# Substitutions in a minibinder against a Luteibacter transcriptional regulator

The target is a helix-turn-helix transcriptional regulator from Luteibacter.

Target sequence: MPKRQTGTASIHSEEYKAFCGFLAETRVAQGITQVELARRLGVSQPYISHVEKGDVRVDPIQLIRWLEQCEVDPSEWLVQLYARVQRIKPGRRLR

Starting minibinder: MDEEDFRKFYRVFYDIFGYSPDSEDDEEAFLAYLYFLILFLAYQKFKKTGKVDFKEFDKLYELAKDNPKDQELYEEVVREILKEAERRKKG

The two are predicted to dock like this:
């Protein structure tokens, strides 16, 4: 089934901005340049830059690979991200 | 990543939420998608190690406690873990 790229509306949200920022912070904290991460993932450096800026959405499989190539446990990272997102809009998920 | 398990939980998500994890682009869908990813990764850790990280699953429960659909997804993942744990004890 082809994956629809539907993330453009959410690219501008505060939560998505926090996601992209935390992804860039993670790479920087690990001492990995955009060029080196691009090499590890087999993609171009501009792709890394666009994802970190929020211009291009990363899919879940690519996100898992991205974090692994940053030498970070994806589960622990996602838990930390979720806590950050919750602080931006506490109670947002009430329904 | 076990594609069979991913496909199973992708279907479970669809049955609970009424949409696929990566098919909606609003803020609520983004949070639900993140929660789905966290649960799936936790399940994969269990499948690889045979061990349940209770501190991790306590955190996962707390993340979902104010969202009934996330709770339902959590419960389905826990149910699958319990099934697999029983199977391994008998095997």

All structures and binding outcomes described here are computational predictions, not measurements.

## The central face of binder helix 2

The first variant has glutamine in place of both Asp22 and Leu34, methionine in place of Phe30 and leucine in place of Lys69. In the starting binder, Phe30 lies against target Glu15 and Phe19, and Leu34 against target Leu81, while the other two make no lasting contact. The set is predicted to destabilize the complex severely, leaving no reliable pose. Lost hydrophobic packing is a plausible cause. The starting design remains the parent, the best design so far and the basis of the next variant.

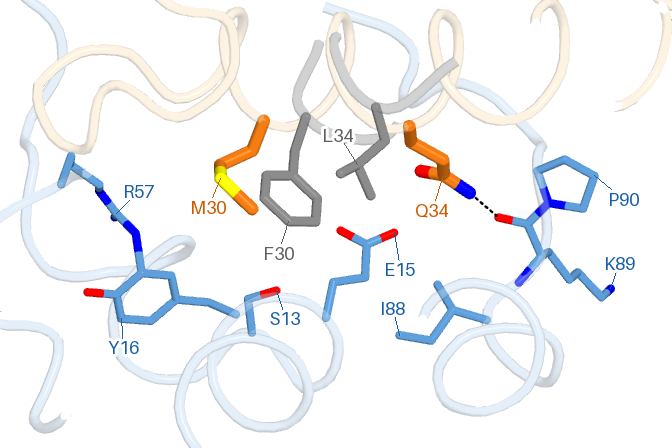
Methionine in place of Phe30 and glutamine in place of Leu34, with old side chains gray, new ones orange and target residues, including Glu15, Tyr16 and Lys89, blue. Here and below, any dashes link polar atoms that lie close in one sampled model; some don't hold up in repeat predictions, and the text doesn't count them.

Next come glutamine in place of Glu28, which grazes target Arg92 and Arg93, and glutamate in place of Leu37, which rests on target Pro60 and Leu78. The pair is computed to be highly unfavorable. The binder cannot be placed with confidence, perhaps because burying a carboxylate against nonpolar residues is costly.

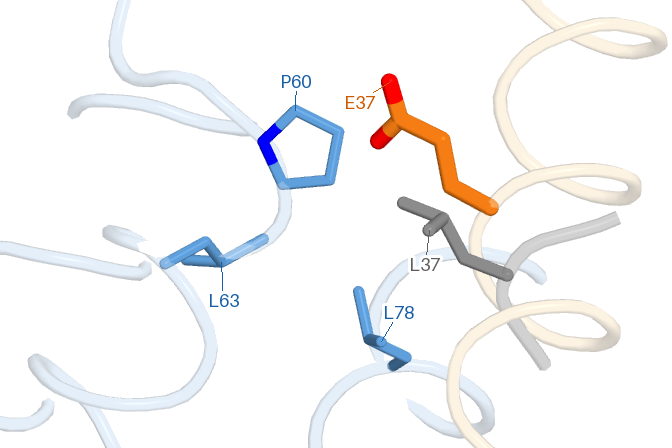
Glutamate in place of Leu37, with target Pro60, Leu63 and Leu78.

Methionine in place of each of Leu34, Leu37 and Leu41 alters a stripe that covers target Pro60, Ile64, Pro74, Ser75, Leu78 and Leu81. This is predicted to destabilize the complex, and the pose is uncertain. Methionine is hydrophobic but more flexible than leucine, so side-chain shape may matter here too.

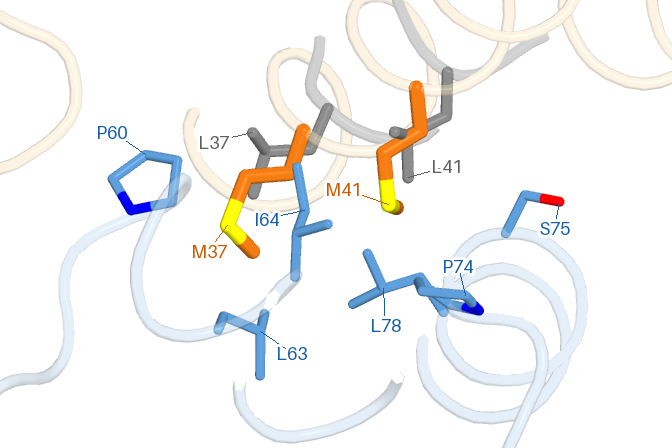
Methionine in place of Leu37 and Leu41, with target Pro60, Ile64, Pro74 and Leu78.

## Helix 2 and its flanking residues

One variant combines glutamate in place of both Ser23 and Leu31, tryptophan in place of Glu28 and leucine in place of Glu56. Leu31 contacts target Tyr82, Val85 and Arg93; the others touch the target lightly at most. Predicted stability is essentially unchanged, and the parent is kept. Glu31 still meets target Tyr82 and Val85 and forms a salt bridge to target Arg92, while Trp28 lies along target Lys89 and Arg92. This basic neighborhood may explain why an acid is tolerated.

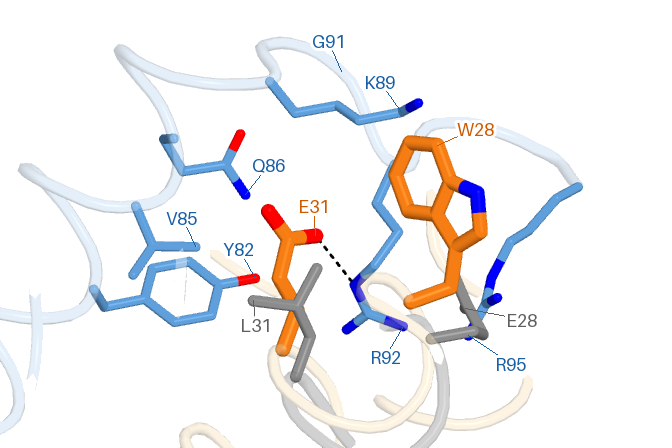
Glutamate in place of Leu31 and tryptophan in place of Glu28, with target Tyr82, Val85, Lys89 and Arg92.

Aspartate in place of Glu24, a loop residue without a steady partner, accompanies serine in place of Ile38, which sits on target Leu78 and Val79. The result is computed to be unfavorable. No dependable pose emerges, but a small polar serine would probably cover this hydrophobic patch poorly.

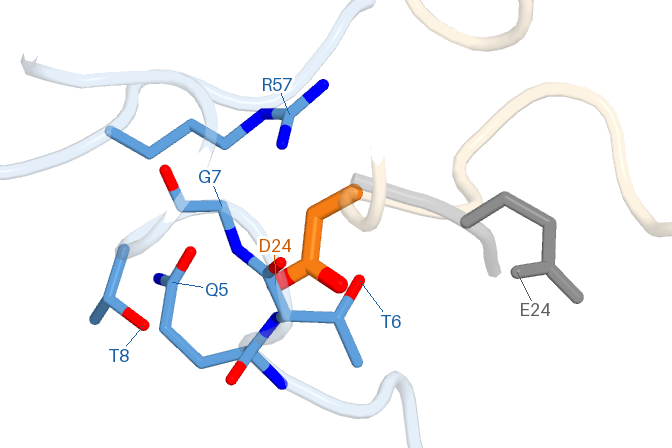
Aspartate in place of Glu24, with the variant laid onto the parent's pose near target Thr6, Gly7, Thr8 and Arg57.

The next variant has arginine in place of both Leu41 and Lys59. Leu41 meets target Ile64, Pro74 and Ser75, and Lys59 brushes target Val79. The change is computed to be neutral and is not retained. In a shifted pose, Arg41 keeps the contact with target Ile64 and pairs with target Glu68, while Arg59 pairs with target Glu76. These salt bridges may offset lost packing, including that of binder Met1 on target Ile61.

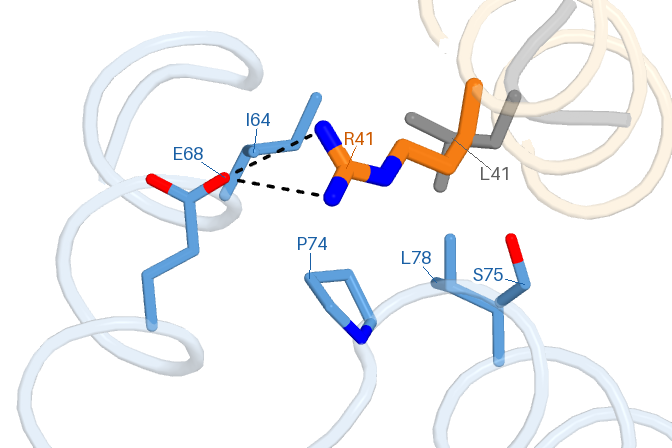
Arginine in place of Leu41, with target Ile64, Glu68, Pro74 and Ser75.

Glutamate in place of Tyr33, which leans on target Pro60, is paired with methionine in place of Leu63, which reaches target Tyr82 from helix 3. Together they are predicted to stabilize the complex greatly, and this variant becomes the parent. The binder shifts, with Glu33 touching target Gly7 and hydrogen bonding to the backbone of target Thr8, and Met63 staying on target Tyr82. Binder Phe30 gains target Leu81, while binder Lys45 loses its salt bridge to target Asp73. The new seating may underlie the gain, but neither substitution can be credited alone.

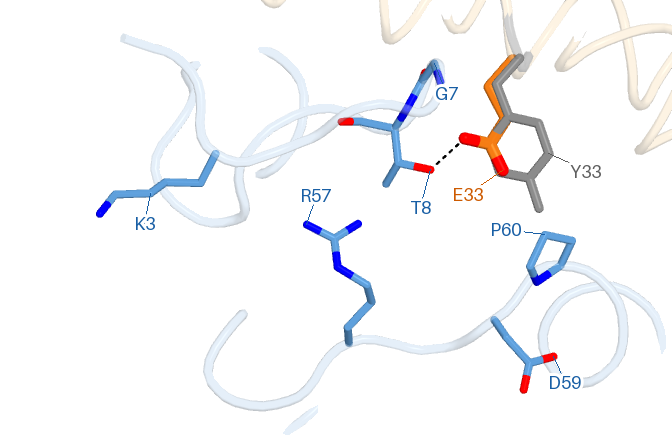
Glutamate in place of Tyr33, with target Gly7, Thr8, Arg57 and Pro60.

This parent receives phenylalanine in place of both Leu34 and Pro68, histidine in place of Tyr35 and serine in place of Asp66. Leu34 contacts target Leu81 and Tyr82, Tyr35 skims target Tyr82, and the other two skim target Leu94. A large destabilization is predicted, with no trustworthy pose. An aromatic ring may be too bulky at position 34, although the other substitutions could contribute.

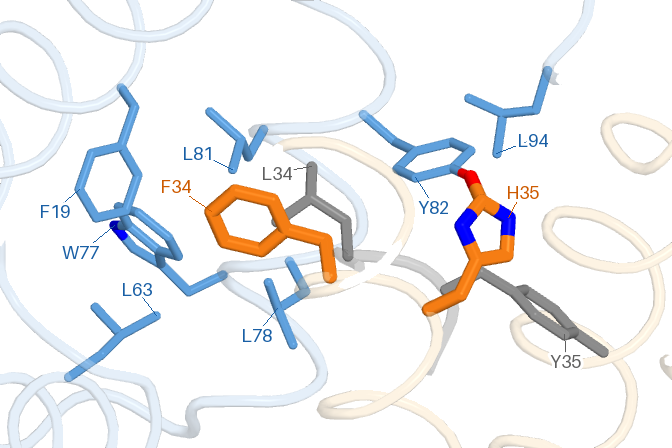
Phenylalanine in place of Leu34 and histidine in place of Tyr35, with target Phe19, Leu78, Leu81 and Tyr82.

## The binder's amino terminus, outer surface and contacts near target Ile64

The following variant carries proline in place of Met1, asparagine in place of Tyr10, glutamate in place of Asp26 and tyrosine in place of Glu33. In the parent, Met1 covers target Ile61 and Ile64, Tyr10 has no steady partner, Asp26 grazes target Ala9 and Ser10, and Glu33 engages target Gly7 and Thr8. The combination is computed to be favorable and is carried forward.

As the pose shifts, Pro1 keeps both isoleucine contacts, Tyr33 returns to target Pro60, and binder Phe40 gains target Ile64. Asn10 stays clear of the target, and Glu26 approaches the like charge of target Glu15. Added nonpolar packing may outweigh that repulsion. Glu33 is evidently dispensable in this background.

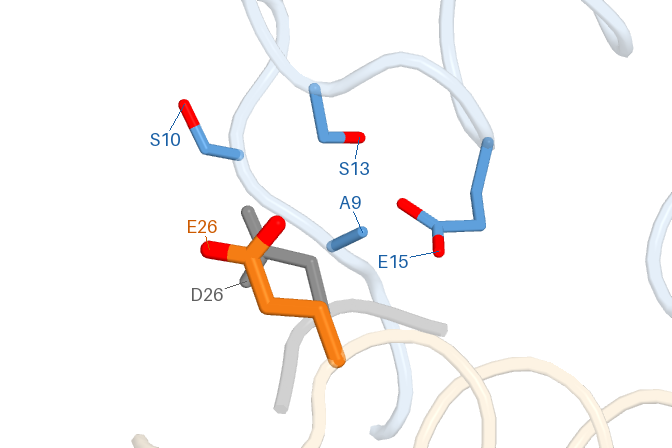
Glutamate in place of Asp26, with target Ala9, Ser10, Ser13 and Glu15.

Asparagine in place of Ser20 and glutamate in place of Lys83 alter two positions without persistent target contacts. The prediction is about level with the parent, which stays. Neither new residue engages the target, and the loss of binder Phe40's contact with target Ile64 has no apparent cost.

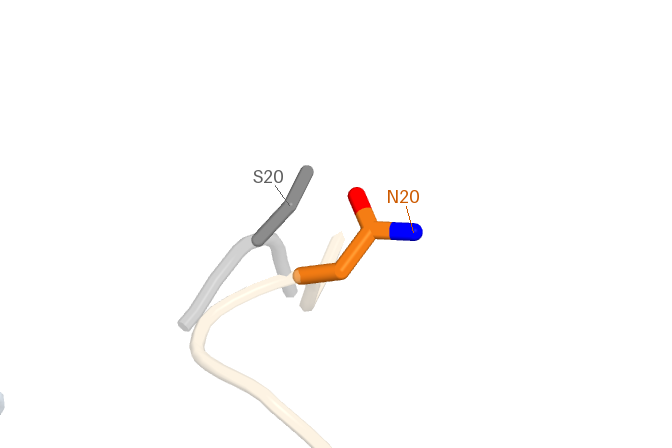
Asparagine in place of Ser20, with no target residue near enough to show.

Alanine in place of Phe40 and serine in place of Leu41 change two neighbors on target Ile64, of which Leu41 also reaches target Pro74 and Ser75. They are predicted to destabilize the complex strongly. Ala40 makes no steady contact, Ser41 retains only target Ser75, and binder Phe6 leaves target Ile61 as the pose shifts. Since arginine is tolerated at position 41, the likely problem is lost side-chain bulk more than polarity itself.

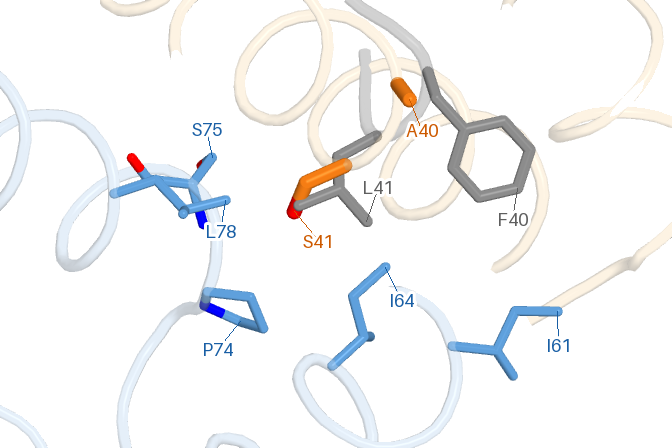
Alanine in place of Phe40 and serine in place of Leu41, with target Ile61, Ile64, Pro74 and Ser75.

Another variant has tryptophan in place of Phe6, glutamine in place of Pro21, serine in place of Ala29 and valine in place of Tyr35. Phe6 rests on target Pro60 and Ile61, Tyr35 brushes target Tyr82, and the others lack steady contacts. The set is computed to be unfavorable. Trp6 keeps the same partners, Ser29 meets target Gly7 and Val35 settles on target Tyr82. However, binder Glu3 loses its salt bridge to target Arg65 and binder Phe40 leaves target Ile64, so the cost may be indirect.

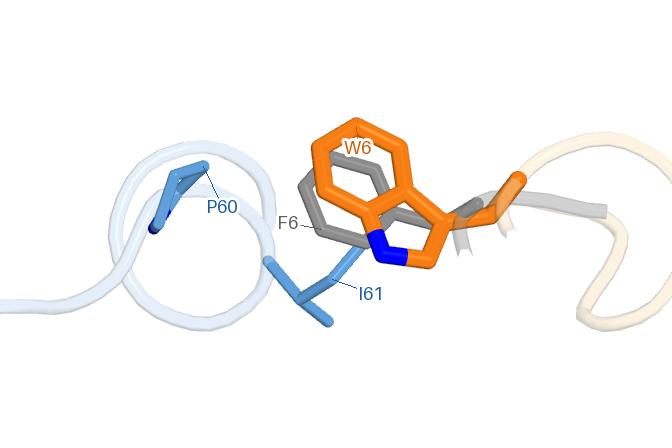
Tryptophan in place of Phe6, with target Pro60 and Ile61.

## The surface around target Glu15, Tyr82 and Val85

Arginine in place of Pro21 is combined with serine in place of Glu27 and isoleucine in place of Leu34. Pro21 has no regular partner, Glu27 touches target Lys89 and forms a salt bridge with target Arg92, and Leu34 contacts target Leu81 and Tyr82. This variant is predicted to stabilize the complex and becomes the parent.

In the adjusted pose, Arg21 lies against target Arg4, and Ser27 hydrogen bonds to target Glu15. Ile34 spans target Leu78, Leu81, Tyr82 and Val85. A better hydrophobic fit and the removal of an acid near target Glu15 are both plausible reasons, and the variant does not separate them.

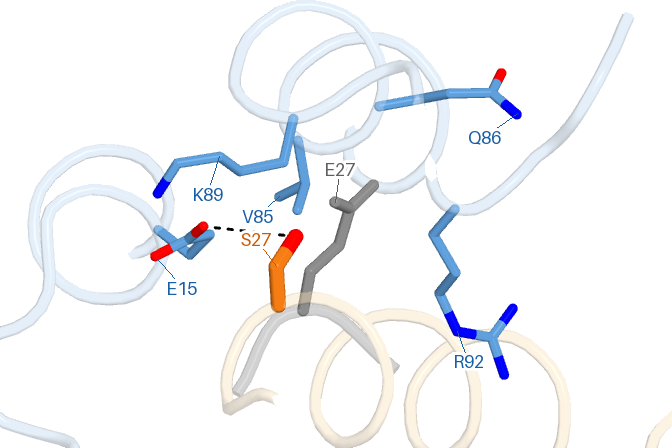
Serine in place of Glu27, with target Glu15, Lys89 and Arg92.

The next substitutions are lysine in place of Glu3, glutamate in place of Ser20, phenylalanine in place of Leu31 and isoleucine in place of Met63. Glu3 pairs with target Arg65, Ser20 grazes target Arg4, and Leu31 and Met63 share target Tyr82, with Leu31 extending to target Val85, Gln86 and Arg93. The outcome is computed to be very unfavorable. Lys3 and Glu20 make no steady contact, Ile63 moves to target Leu94, and Phe31 trades target Arg93 for Arg92. The shifted binder loses salt bridges from positions 3 and 70, along with packing on target Glu15 and Tyr16. A new bridge from binder Glu28 to target Arg92 apparently cannot compensate.

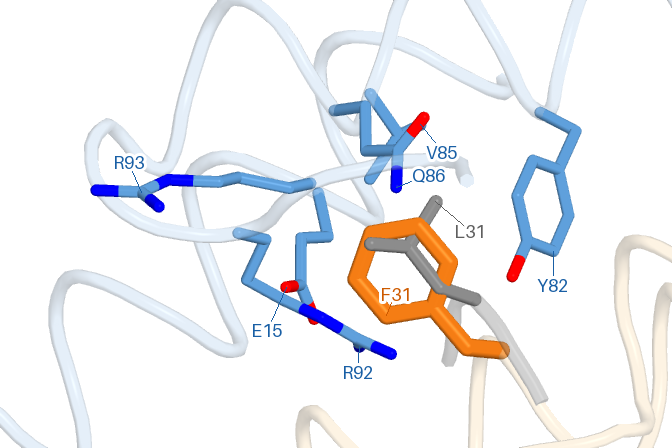
Phenylalanine in place of Leu31, with target Tyr82, Val85, Gln86, Arg92 and Arg93.

## The surface around target Pro60 and Arg65

Tyrosine in place of Glu3, the partner of target Arg65, comes with proline in place of Tyr19, which has no steady contact. No appreciable change in stability is predicted, and neither is kept. Tyr3 hydrogen bonds to target Arg65 and lies on target Ile61, which may make up for the salt bridge. Pro19 stays off the target.

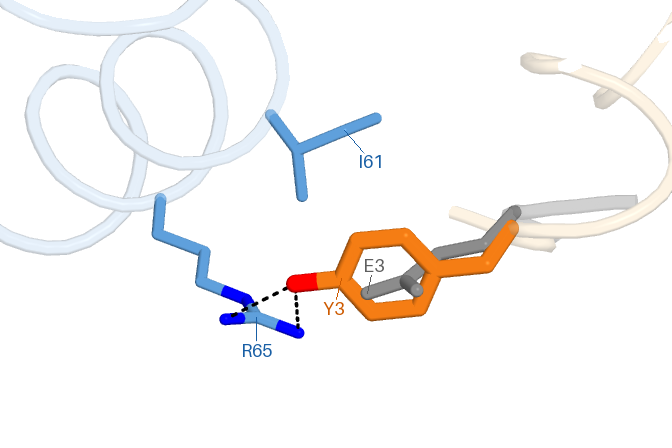
Tyrosine in place of Glu3, with target Ile61 and Arg65.

Glutamate in place of Leu37 now appears with proline in place of Asp66. Leu37 still covers target Pro60 and Leu78, and Asp66 just reaches target Arg95. The pair is predicted to destabilize the complex sharply, and no pose is well defined. Both variants containing Glu37 fare alike, which points to buried charge as the cause, although neither tests it alone.

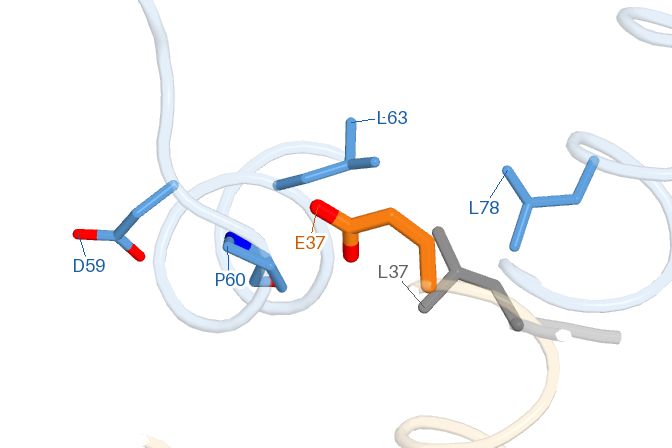
Glutamate in place of Leu37, with target Asp59, Pro60, Leu63 and Leu78.

## The rim and the loop before binder helix 2

A further variant has lysine in place of Ser23, arginine in place of Lys45 and methionine in place of Glu56. Ser23 lacks a steady partner, Lys45 hydrogen bonds to target Ser75, and Glu56 brushes that same serine. The effect is computed to be about neutral, so the parent stands. Met56 gains target Val79, but Arg45 loses the hydrogen bond and Lys23 nears the like charge of target Lys3. These effects may cancel.

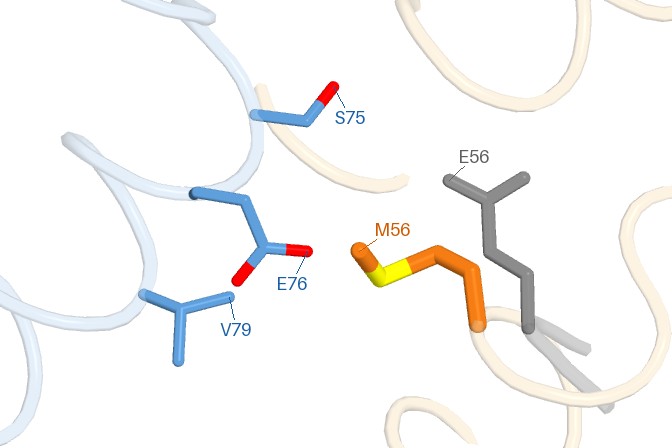
Methionine in place of Glu56, with target Ser75, Glu76 and Val79.

Proline in place of Tyr19 and asparagine in place of Ser20 alter loop residues whose only contact is a glancing one, between Ser20 and target Arg4. Predicted stability hardly moves, and the parent is retained. Neither new residue holds a target contact, which probably explains the indifference.

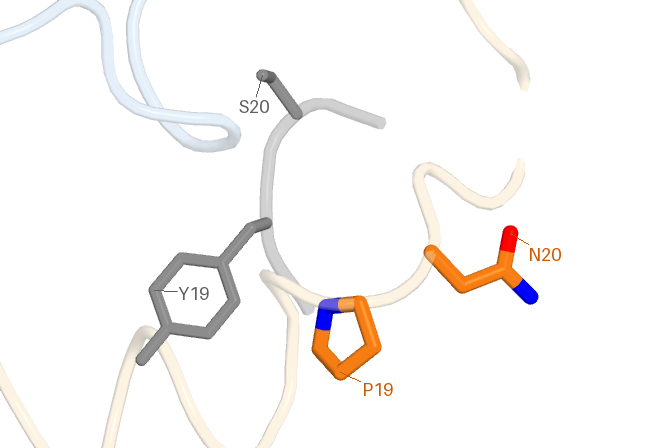
Proline in place of Tyr19 and asparagine in place of Ser20, with the parent laid onto the new pose and no target residue near enough to show.

## The interface as a whole

The best design carries Pro1, Asn10, Arg21, Glu26, Ser27, Ile34 and Met63 as its differences from the start. It is computed to be far more favorable than the starting binder, and its interface is modelled with confidence.

Final minibinder: PDEEDFRKFNRVFYDIFGYSRDSEDESEAFLAYIYFLILFLAYQKFKKTGKVDFKEFDKLYEMAKDNPKDQELYEEVVREILKEAERRKKG

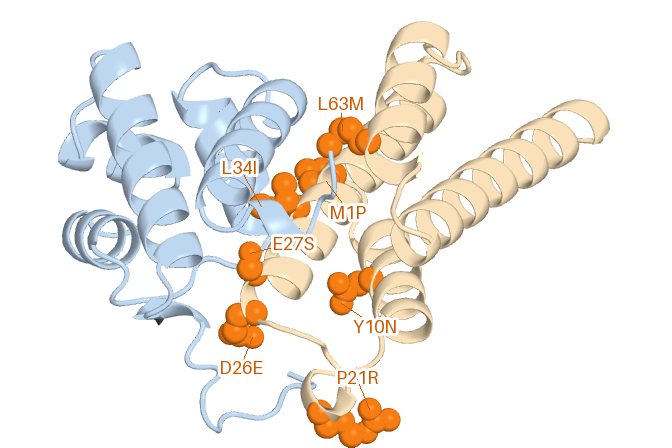
The final complex, with the target pale blue, the binder pale orange and side chains that differ from the start as orange spheres.

The predictions favor a hydrophobic face on binder helix 2. Branched aliphatic residues, Ile34, Leu37 and Ile38, surround target Leu78. Aromatic Phe30 meets target Tyr16 and Phe19, and a long side chain at position 41 reaches target Ile64. Binder Leu31 and Met63 share target Tyr82, while binder Pro1, Phe6 and Tyr33 cover the patch around target Pro60 and Ile61.

At the edges, the favored design has polar partners: Ser27 for target Glu15, Asp70 for target Arg93, and Glu3 for target Arg65, where tyrosine appears to serve as well. Charge seems acceptable at binder positions 31 and 41 when it finds an opposite charge, and contact-free outer positions offer little gain.

Because the substitutions come in groups, the individual cautions are inferences. The predictions argue most consistently against an acid at binder position 37. They also disfavor designs with glutamine or phenylalanine at 34, serine at 38, small residues at both 40 and 41, or methionines throughout the aliphatic stripe.